How do you get a small helical protein to hold on to a surface where greasy side chains, charges and exposed backbone sit side by side? Any polar group it covers gives up water and needs something in return. That is the problem posed by our target, an SMI1/KNR4 family protein from Pseudoalteromonas.

Here is the target: MLTKRNDSYELNNSSIFELESFCRVKLPHSFIEFFRNNNGVAFEGLTYDIDNEERLIERTLLITNDSNLSDDIMQYEIKVVLAQIEERLTDNEDLVGAELLPFAHVFGGDFLCLNFKDSNIEPSVVLWDHNESDELSPAFVLVSDSFEAFVERL

And here is our starting minibinder, 66 residues long: SEMAEFFDKLGKRLEKYVEMLKNGEKLTDFQKRLAELIIYLHDKYGVEWPPEYAQTVKEYKKYSSQ

Computed backbone of the complex, before any changes:
Amino acid sequence: MLTKRNDSYELNNSSIFELESFCRVKLPHSFIEFFRNNNGVAFEGLTYDIDNEERLIERTLLITNDSNLSDDIMQYEIKVVLAQIEERLTDNEDLVGAELLPFAHVFGGDFLCLNFKDSNIEPSVVLWDHNESDELSPAFVLVSDSFEAFVERL
Amino acid sequence: SEMAEFFDKLGKRLEKYVEMLKNGEKLTDFQKRLAELIIYLHDKYGVEWPPEYAQTVKEYKKYSSQ
Repeated sequence: MLTKRNDSYELNNSSIFELESFCRVKLPHSFIEFFRNNNGVAFEGLTYDIDNEERLIERTLLITNDSNLSDDIMQYEIKVVLAQIEERLTDNEDLVGAELLPFAHVFGGDFLCLNFKDSNIEPSVVLWDHNESDELSPAFVLVSDSFEAFVERL
Repeated sequence: SEMAEFFDKLGKRLEKYVEMLKNGEKLTDFQKRLAELIIYLHDKYGVEWPPEYAQTVKEYKKYSSQ
């Protein structure tokens, strides 16, 4: 059972559809089901082993069409985060869809991302490194082969 | 506010793209997509943006349609 500091925000199907259309991807069923109860949620003590280190997952990003958000929440709205880091998520100047889609913030400034580089419907999960990433030079490590596998180890 | 500073950074990025277009430079597909994201956020969170960027959005639309 995940320990949460706040209740999940509502996840509307229109918000999912808009995000999928914006990114030109299909979000996995397991991702949508997880976000039904874990949308814009800050966690308490959620650890996860990544690349032989124990990391602390702070929160999920917020998927919403609602524009009436406080600054504290708005900064973690998924499209706001995308705009903040998108130049450092790809090495492809001709990208028209998403390669890395951030979905959770890890303490220290890193993000867990769906990785659509090889498939726009069957993404892996990676940890994007904010310190080692630069414009058109992303740095990330594999966390799980699928979102379902990622959630099974929470 | 922290969000106003963030939106100011995005607005300045869009101004750079407008200047590139005015100088006859082409944007990459990635830059065009980022500009569209910036404009989307301006439309969504408009009251949080410095007011000058409404004109920047109009200029982007004008010069990007060439």

All the structures and outcomes here are computed predictions, plausible but untested by experiment. Each trial makes one or more swaps in the best binder so far, which I call the parent.

## Trial 1: Position 40

We begin with p.Tyr40Arg, in the binder's second helix. The tyrosine hydrogen-bonds to target Glu18 and rests against target Lys79. The predicted call: this greatly reduces binding. Arginine finds no lasting partner, and the binder shifts on the target. A positive charge may be unwelcome beside that lysine. We keep the parent.

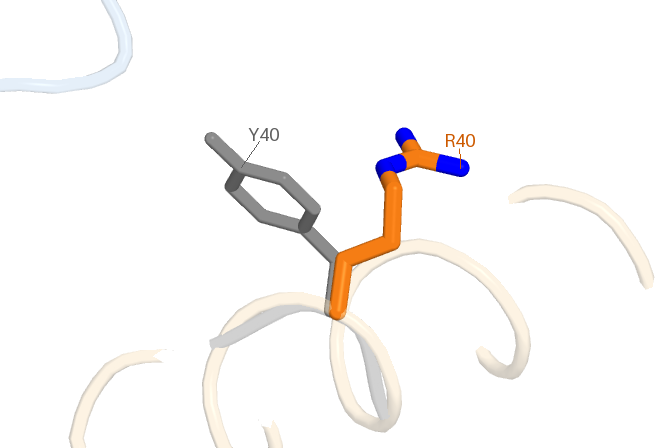
Here is p.Tyr40Arg, with the old binder laid onto the new pose, the old side chain gray and the new orange; target residues, blue in close-ups, are too distant to be drawn. Each close-up shows one of several predicted models, with close polar atoms joined by dashes; the description keeps to bonds found in a majority of the models.

## Trial 2: Position 44

One turn along, binder Lys44 forms a salt bridge with target Glu77, hydrogen-bonds to the target's Thr64 backbone and touches its Asn65 and Ser67. If we apply p.Lys44Ser, binding is expected to go down. Serine only grazes target Ser67 and is probably too short to reach the other partners. The parent stays.

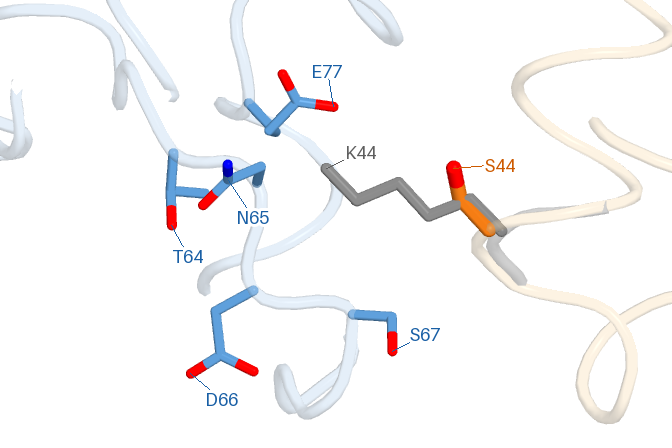
This is p.Lys44Ser beside target Thr64, Asn65, Ser67 and Glu77.

## Trial 3: Positions 13 and 44

Now take p.Arg13Gln + p.Lys44Gln, replacing that same lysine and a first-helix arginine that pairs with target Glu87. Under these swaps, the modelled interface becomes stronger, and this is our new parent.

Binder Gln13 makes no steady contact. Binder Gln44 hydrogen-bonds to target Lys79 and the backbone of target Thr64 and Asp66. An amide can both donate and accept hydrogen bonds, which may suit this spot, but we cannot credit either swap alone.

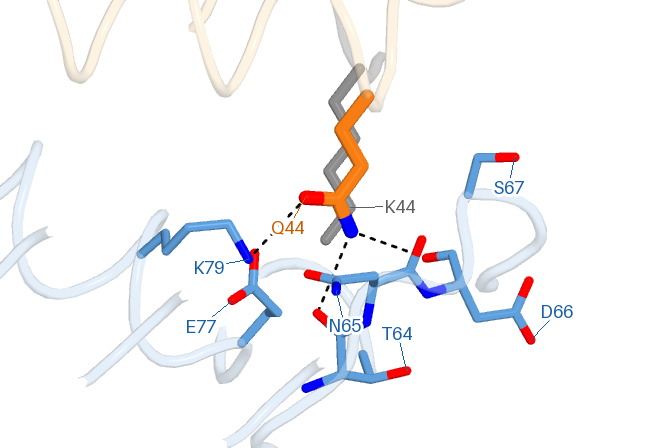
We see p.Lys44Gln with target Thr64, Asp66, Glu77 and Lys79.

## Trial 4: Positions 33 and 44

Consider p.Arg33His + p.Gln44Arg. Along with that glutamine, we replace a second-helix arginine that forms a salt bridge with target Glu86 and contacts target Phe22 and Gly97. The prediction: much reduced binding.

Binder His33 holds target Glu86 by a hydrogen bond instead. Binder Arg44 pairs with target Glu18 but brings its charge close to target Lys79. Repulsion there, the lost salt bridge, or both could be responsible. Neither swap is kept.

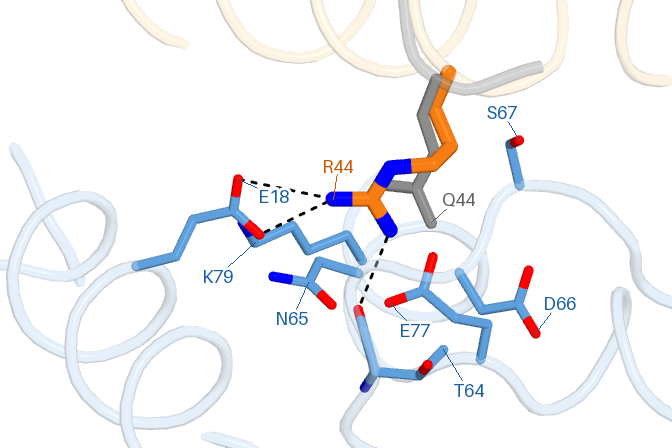
Here p.Gln44Arg appears among target Glu18, Thr64, Asn65 and Lys79.

## Trial 5: Position 29

Binder Asp29, at the start of the second helix, touches target Val96 and the like-charged target Asp94. If we apply p.Asp29Glu, predicted binding stays about flat. Glutamate touches the same residues without the close approach of charges, so that repulsion probably costs little. We stay with aspartate.

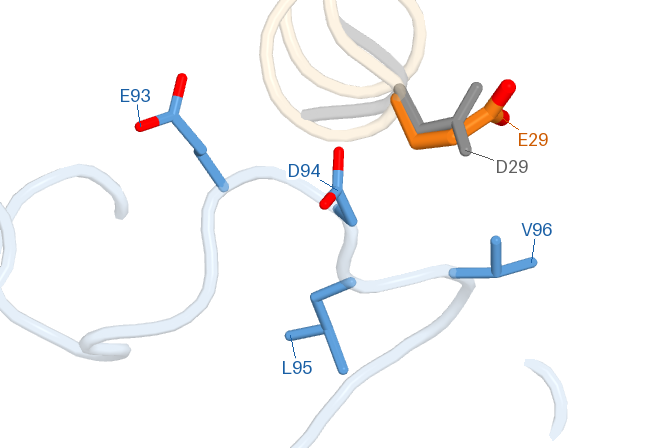
This view shows p.Asp29Glu against target Glu93 through Val96.

## Trial 6: Positions 40 and 44

Next is p.Tyr40Asp + p.Gln44His. In this parent, the tyrosine hydrogen-bonds to target Glu18 and Asn65, while the glutamine links target Lys79 and the nearby loop backbone. Under this pair, the computed interface becomes weaker.

Binder Asp40 gains a salt bridge to target Lys79, and binder His44 bonds to the backbone of target Asn65 and Asp66. Apparently these do not repay the loss of the ring and the amide. The parent stands.

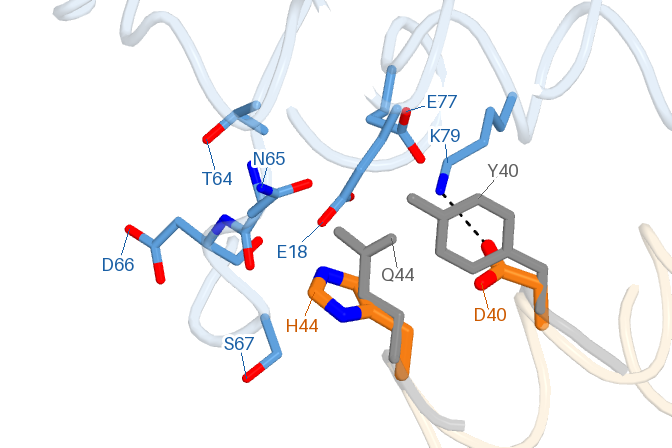
We see p.Tyr40Asp + p.Gln44His with target Glu18, Asn65, Asp66 and Lys79.

## Trial 7: Positions 29, 37 and 41

Look at p.Asp29Arg + p.Leu37Lys + p.Leu41Phe. The aspartate lies by target Asp94. Midway along the second helix, binder Leu37 nestles among target Phe22, Lys79, Leu82 and Ala83, and binder Leu41 meets target Lys79 and Val80. The predicted call: sharply reduced binding.

The binder cannot be placed reliably, so there are no new contacts to interpret. Burying a charge or crowding in a ring might be the trouble. We keep none of these.

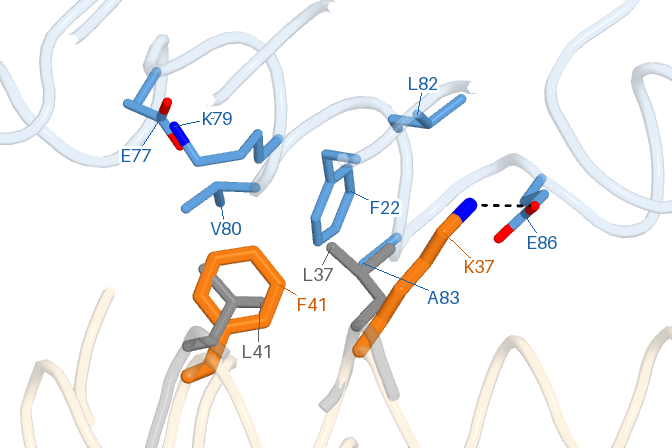
Here are p.Leu37Lys + p.Leu41Phe with target Phe22, Lys79, Val80, Leu82 and Ala83.

## Trial 8: Position 40

With p.Tyr40Ile, we replace the ring lying on target Lys79 and the hydroxyl bonded to target Glu18 and Asn65. If we make this swap, binding is predicted to go up.

Isoleucine settles against target Phe22 and Lys79. Since the swap comes alone, it suggests that compact nonpolar packing is worth more here than tyrosine's hydrogen bonds. This becomes the parent.

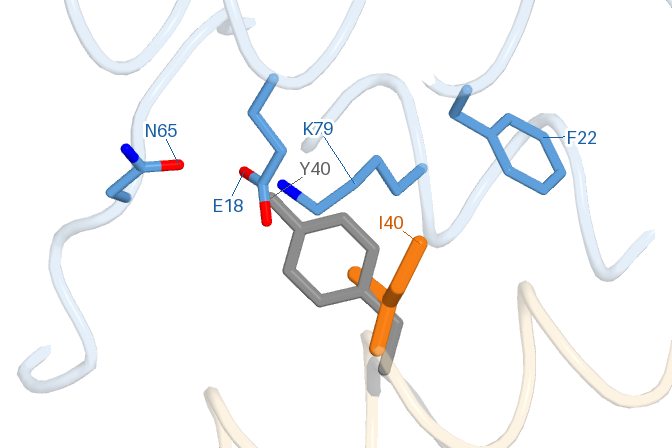
This is p.Tyr40Ile amid target Glu18, Phe22, Asn65 and Lys79.

## Trial 9: Positions 22, 29 and 44

Now we try p.Lys22Leu + p.Asp29Arg + p.Gln44Lys. Binder Lys22, in the first helix, has no regular target partner. The aspartate touches target Asp94 and Val96, and the glutamine bonds to target Thr64, Asp66 and Lys79. Under these swaps, the modelled interface becomes far weaker.

Binder Leu22 stays out of contact, and binder Arg29 loses target Val96. Binder Lys44 regains target Glu77 but gives up the bonds to target Asp66 and Lys79, and binder Ile40 also leaves that lysine. This fits a preference for glutamine without isolating it. The parent stays.

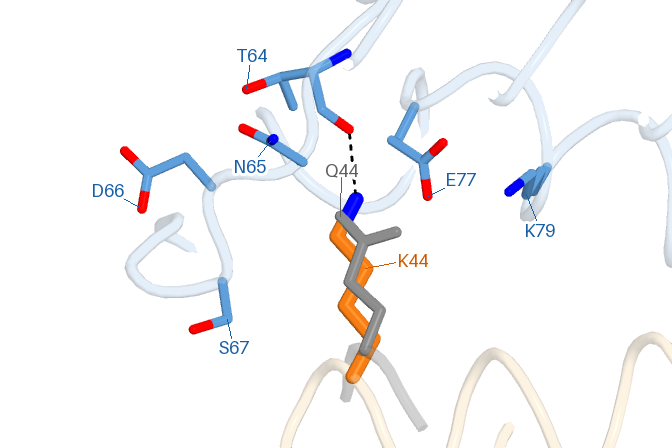
Here p.Gln44Lys is drawn with target Thr64, Asp66, Glu77 and Lys79.

## Trial 10: Positions 3, 37 and 40

Take p.Met3Tyr + p.Leu37Glu + p.Ile40Asn. The methionine, in the first helix, touches target Asp71, Met74 and Gln75, while the leucine and isoleucine share target Phe22 and Lys79. The computed verdict: a large loss of binding.

The binder shifts. Its Tyr3 reaches only target Asp71, its Glu37 loses target Leu82 and Ala83, and its Asn40 holds nothing steadily. Making a greasy face polar is a likely cause, though the tyrosine may contribute. All are dropped.

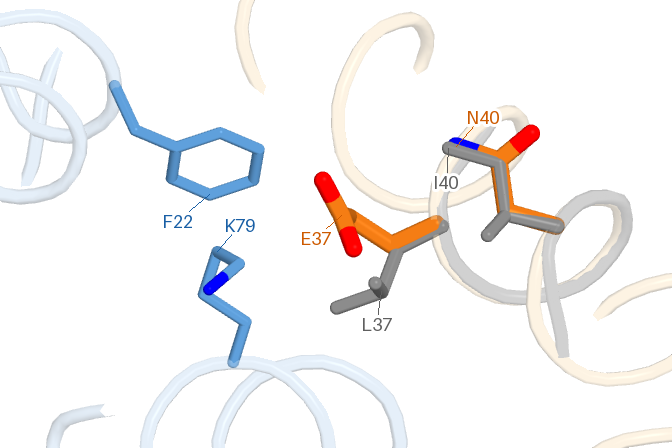
We see p.Leu37Glu + p.Ile40Asn by target Phe22 and Lys79, with the old binder laid onto the new pose.

## Trial 11: Position 37

What about p.Leu37Asn alone? The leucine contacts target Phe22, Lys79, Leu82 and Ala83. If we apply this swap, binding is expected to fall.

Asparagine retains only target Phe22, adding a hydrogen bond to its backbone. Elsewhere, binder Glu36 gains a salt bridge to target Arg24, while binder Phe30 loses some packing. Asparagine is not much smaller than leucine, so nonpolar character probably matters here. We keep leucine.

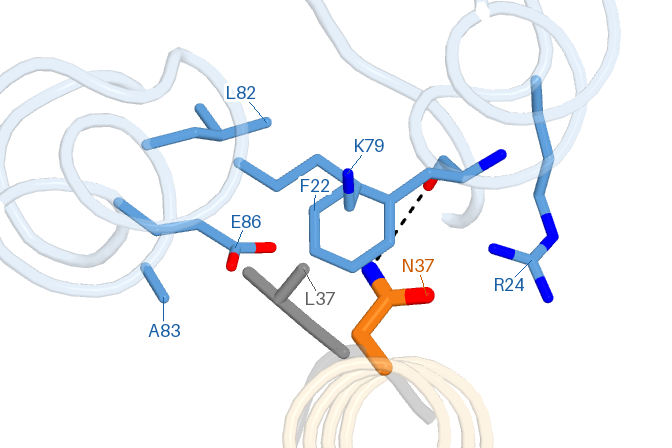
This view shows p.Leu37Asn with target Phe22, Arg24, Lys79, Leu82 and Ala83.

## Trial 12: Positions 36 and 40

In p.Glu36Met + p.Ile40His, we replace a second-helix glutamate that just brushes target Phe22, and the isoleucine lying against that ring and target Lys79. Under this pair, the predicted interface becomes weaker.

Methionine makes the same glancing contact. Histidine keeps target Lys79 but trades target Phe22 for Glu18, resembling the earlier tyrosine. Lost nonpolar packing is a reasonable guess, though the swaps are not separated. The parent stands.

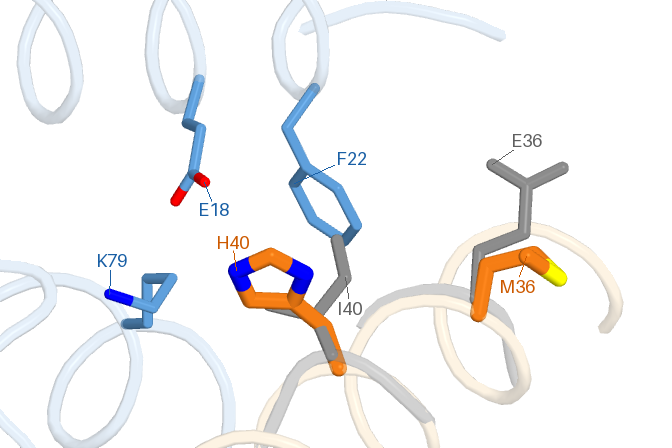
Here are p.Glu36Met + p.Ile40His near target Glu18, Phe22 and Lys79.

## Trial 13: Positions 37, 40 and 45

Consider p.Leu37Phe + p.Ile40Pro + p.Tyr45Phe. The leucine and isoleucine cover target Phe22 and Lys79. Farther along the helix, the tyrosine touches target Ser67, Leu69 and Met74 and hydrogen-bonds to target Glu77. The predicted call: greatly reduced binding.

The binder moves, with its Phe37 meeting target Phe22, Lys79 and Val80, its Pro40 disengaged, and its Phe45 keeping only target Met74. Proline may distort the helix, but the added bulk and missing hydroxyl are suspects too. Nothing carries forward.

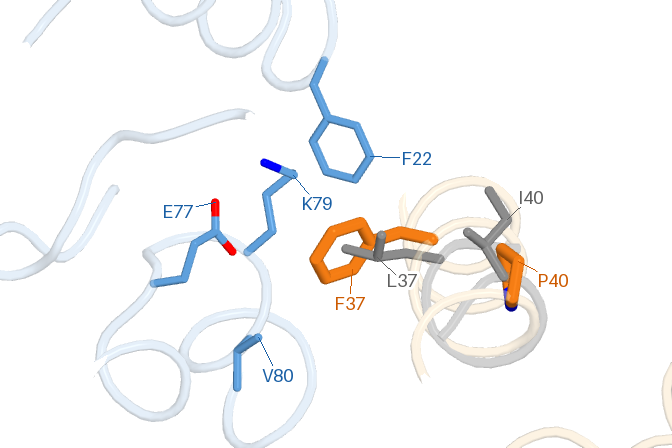
We see p.Leu37Phe + p.Ile40Pro with target Phe22, Glu77, Lys79 and Val80, the old binder overlaid on the new pose.

## Trial 14: Positions 44 and 45

Next comes p.Gln44Tyr + p.Tyr45Ser. Between them, the old residues engage the target's loop around Thr64 to Leu69, plus its Met74, Glu77 and Lys79. If we apply both swaps, predicted binding goes down steeply.

No trustworthy arrangement of the complex emerges, so contacts cannot tell us why. Perhaps a ring moved one position along the helix points the wrong way to do the same job. We keep the parent.

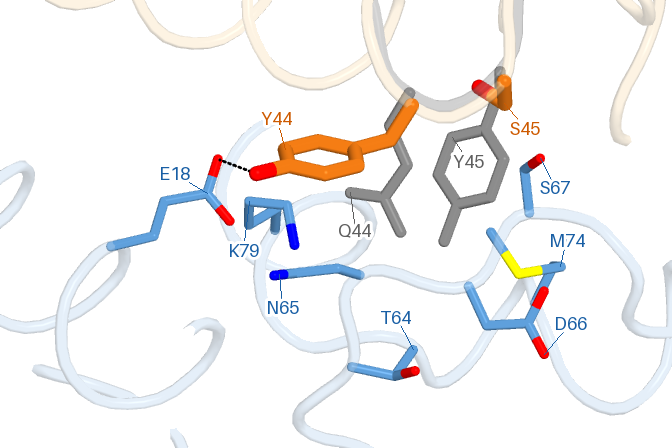
Here p.Gln44Tyr + p.Tyr45Ser appear with target Thr64 through Ser67, Met74 and Lys79.

## Trial 15: Positions 10 and 30

Now take p.Leu10Gly + p.Phe30Ser. The first-helix leucine touches target Ala83. The phenylalanine, early in the second helix, lies against target Glu86, Glu87, Thr90 and Glu93. Under these swaps, the computed interface becomes weaker.

Glycine loses the contact and may loosen its helix. Serine hydrogen-bonds to the backbone of target Asn92 and Glu93 but gives up most of the ring's packing. Either loss could explain the result, and the parent stays.

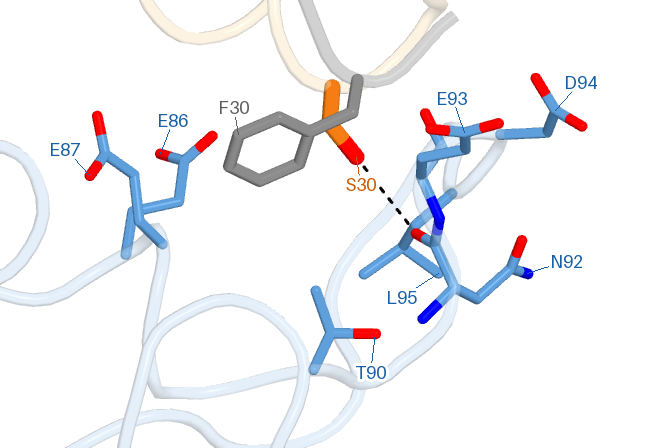
This is p.Phe30Ser among target Glu86, Glu87, Thr90, Asn92 and Glu93.

## Trial 16: Positions 30, 47 and 48

Look at p.Phe30Leu + p.Val47Lys + p.Glu48Thr. We replace that same phenylalanine and, late in the second helix, a valine with no steady contact and a glutamate that touches target Met74 near the like-charged target Asp71. The predicted call: this enhances binding, and all three swaps are kept.

Binder Leu30 still meets target Glu86, Thr90 and Glu93, and binder Thr28 and Asp29 gain contacts with that last residue. Binder Lys47 finds no partner, while binder Thr48 only skims target Asp71 and Met74. Relieved repulsion or a better fit against the loop may help, but we cannot divide the credit.

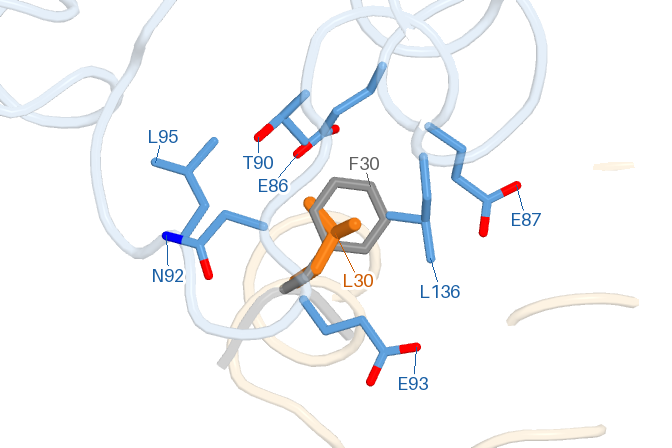
We see p.Phe30Leu with target Glu86, Glu87, Thr90 and Glu93.

## What this target wants

The best design overall comes from trial 16: SEMAEFFDKLGKQLEKYVEMLKNGEKLTDLQKRLAELIIILHDQYGKTWPPEYAQTVKEYKKYSSQ

It carries p.Arg13Gln + p.Phe30Leu + p.Tyr40Ile + p.Lys44Gln + p.Val47Lys + p.Glu48Thr. Its interface is confidently modelled, and its predicted binding is far better than the start's.

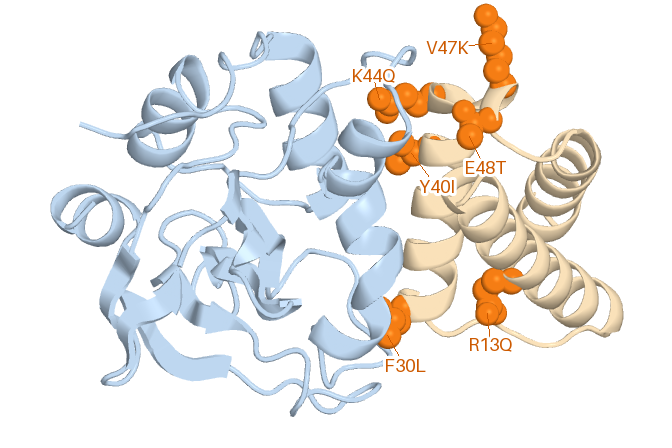
Here is the whole final complex, target pale blue and binder pale orange, with side chains that differ from the start as orange spheres.

The predictions favor an aliphatic center on the binder's second helix, with Leu37, Ile40 and Leu41 covering the patch around target Phe22 and Lys79. Single swaps support the first two most directly. Alongside, binder Met3, Phe6, Phe7 and Leu10 cover the region of target Met74, Val80 and Ala83, though these positions are little tested.

Around that center, mostly on the evidence of combined swaps, the predictions favor an amide at binder position 44 for the target's loop backbone and Lys79, tyrosine at 45 for target Glu77, arginine at 33 for target Glu86, a nonpolar side chain at 30, and perhaps a neutral one at 48.

They argue against polar or charged replacements at binder positions 37 and 40, a very short or positive side chain at 44, and probably proline or glycine within the helices. Above all, a new salt bridge or hydrogen bond has to be weighed against the packing it displaces.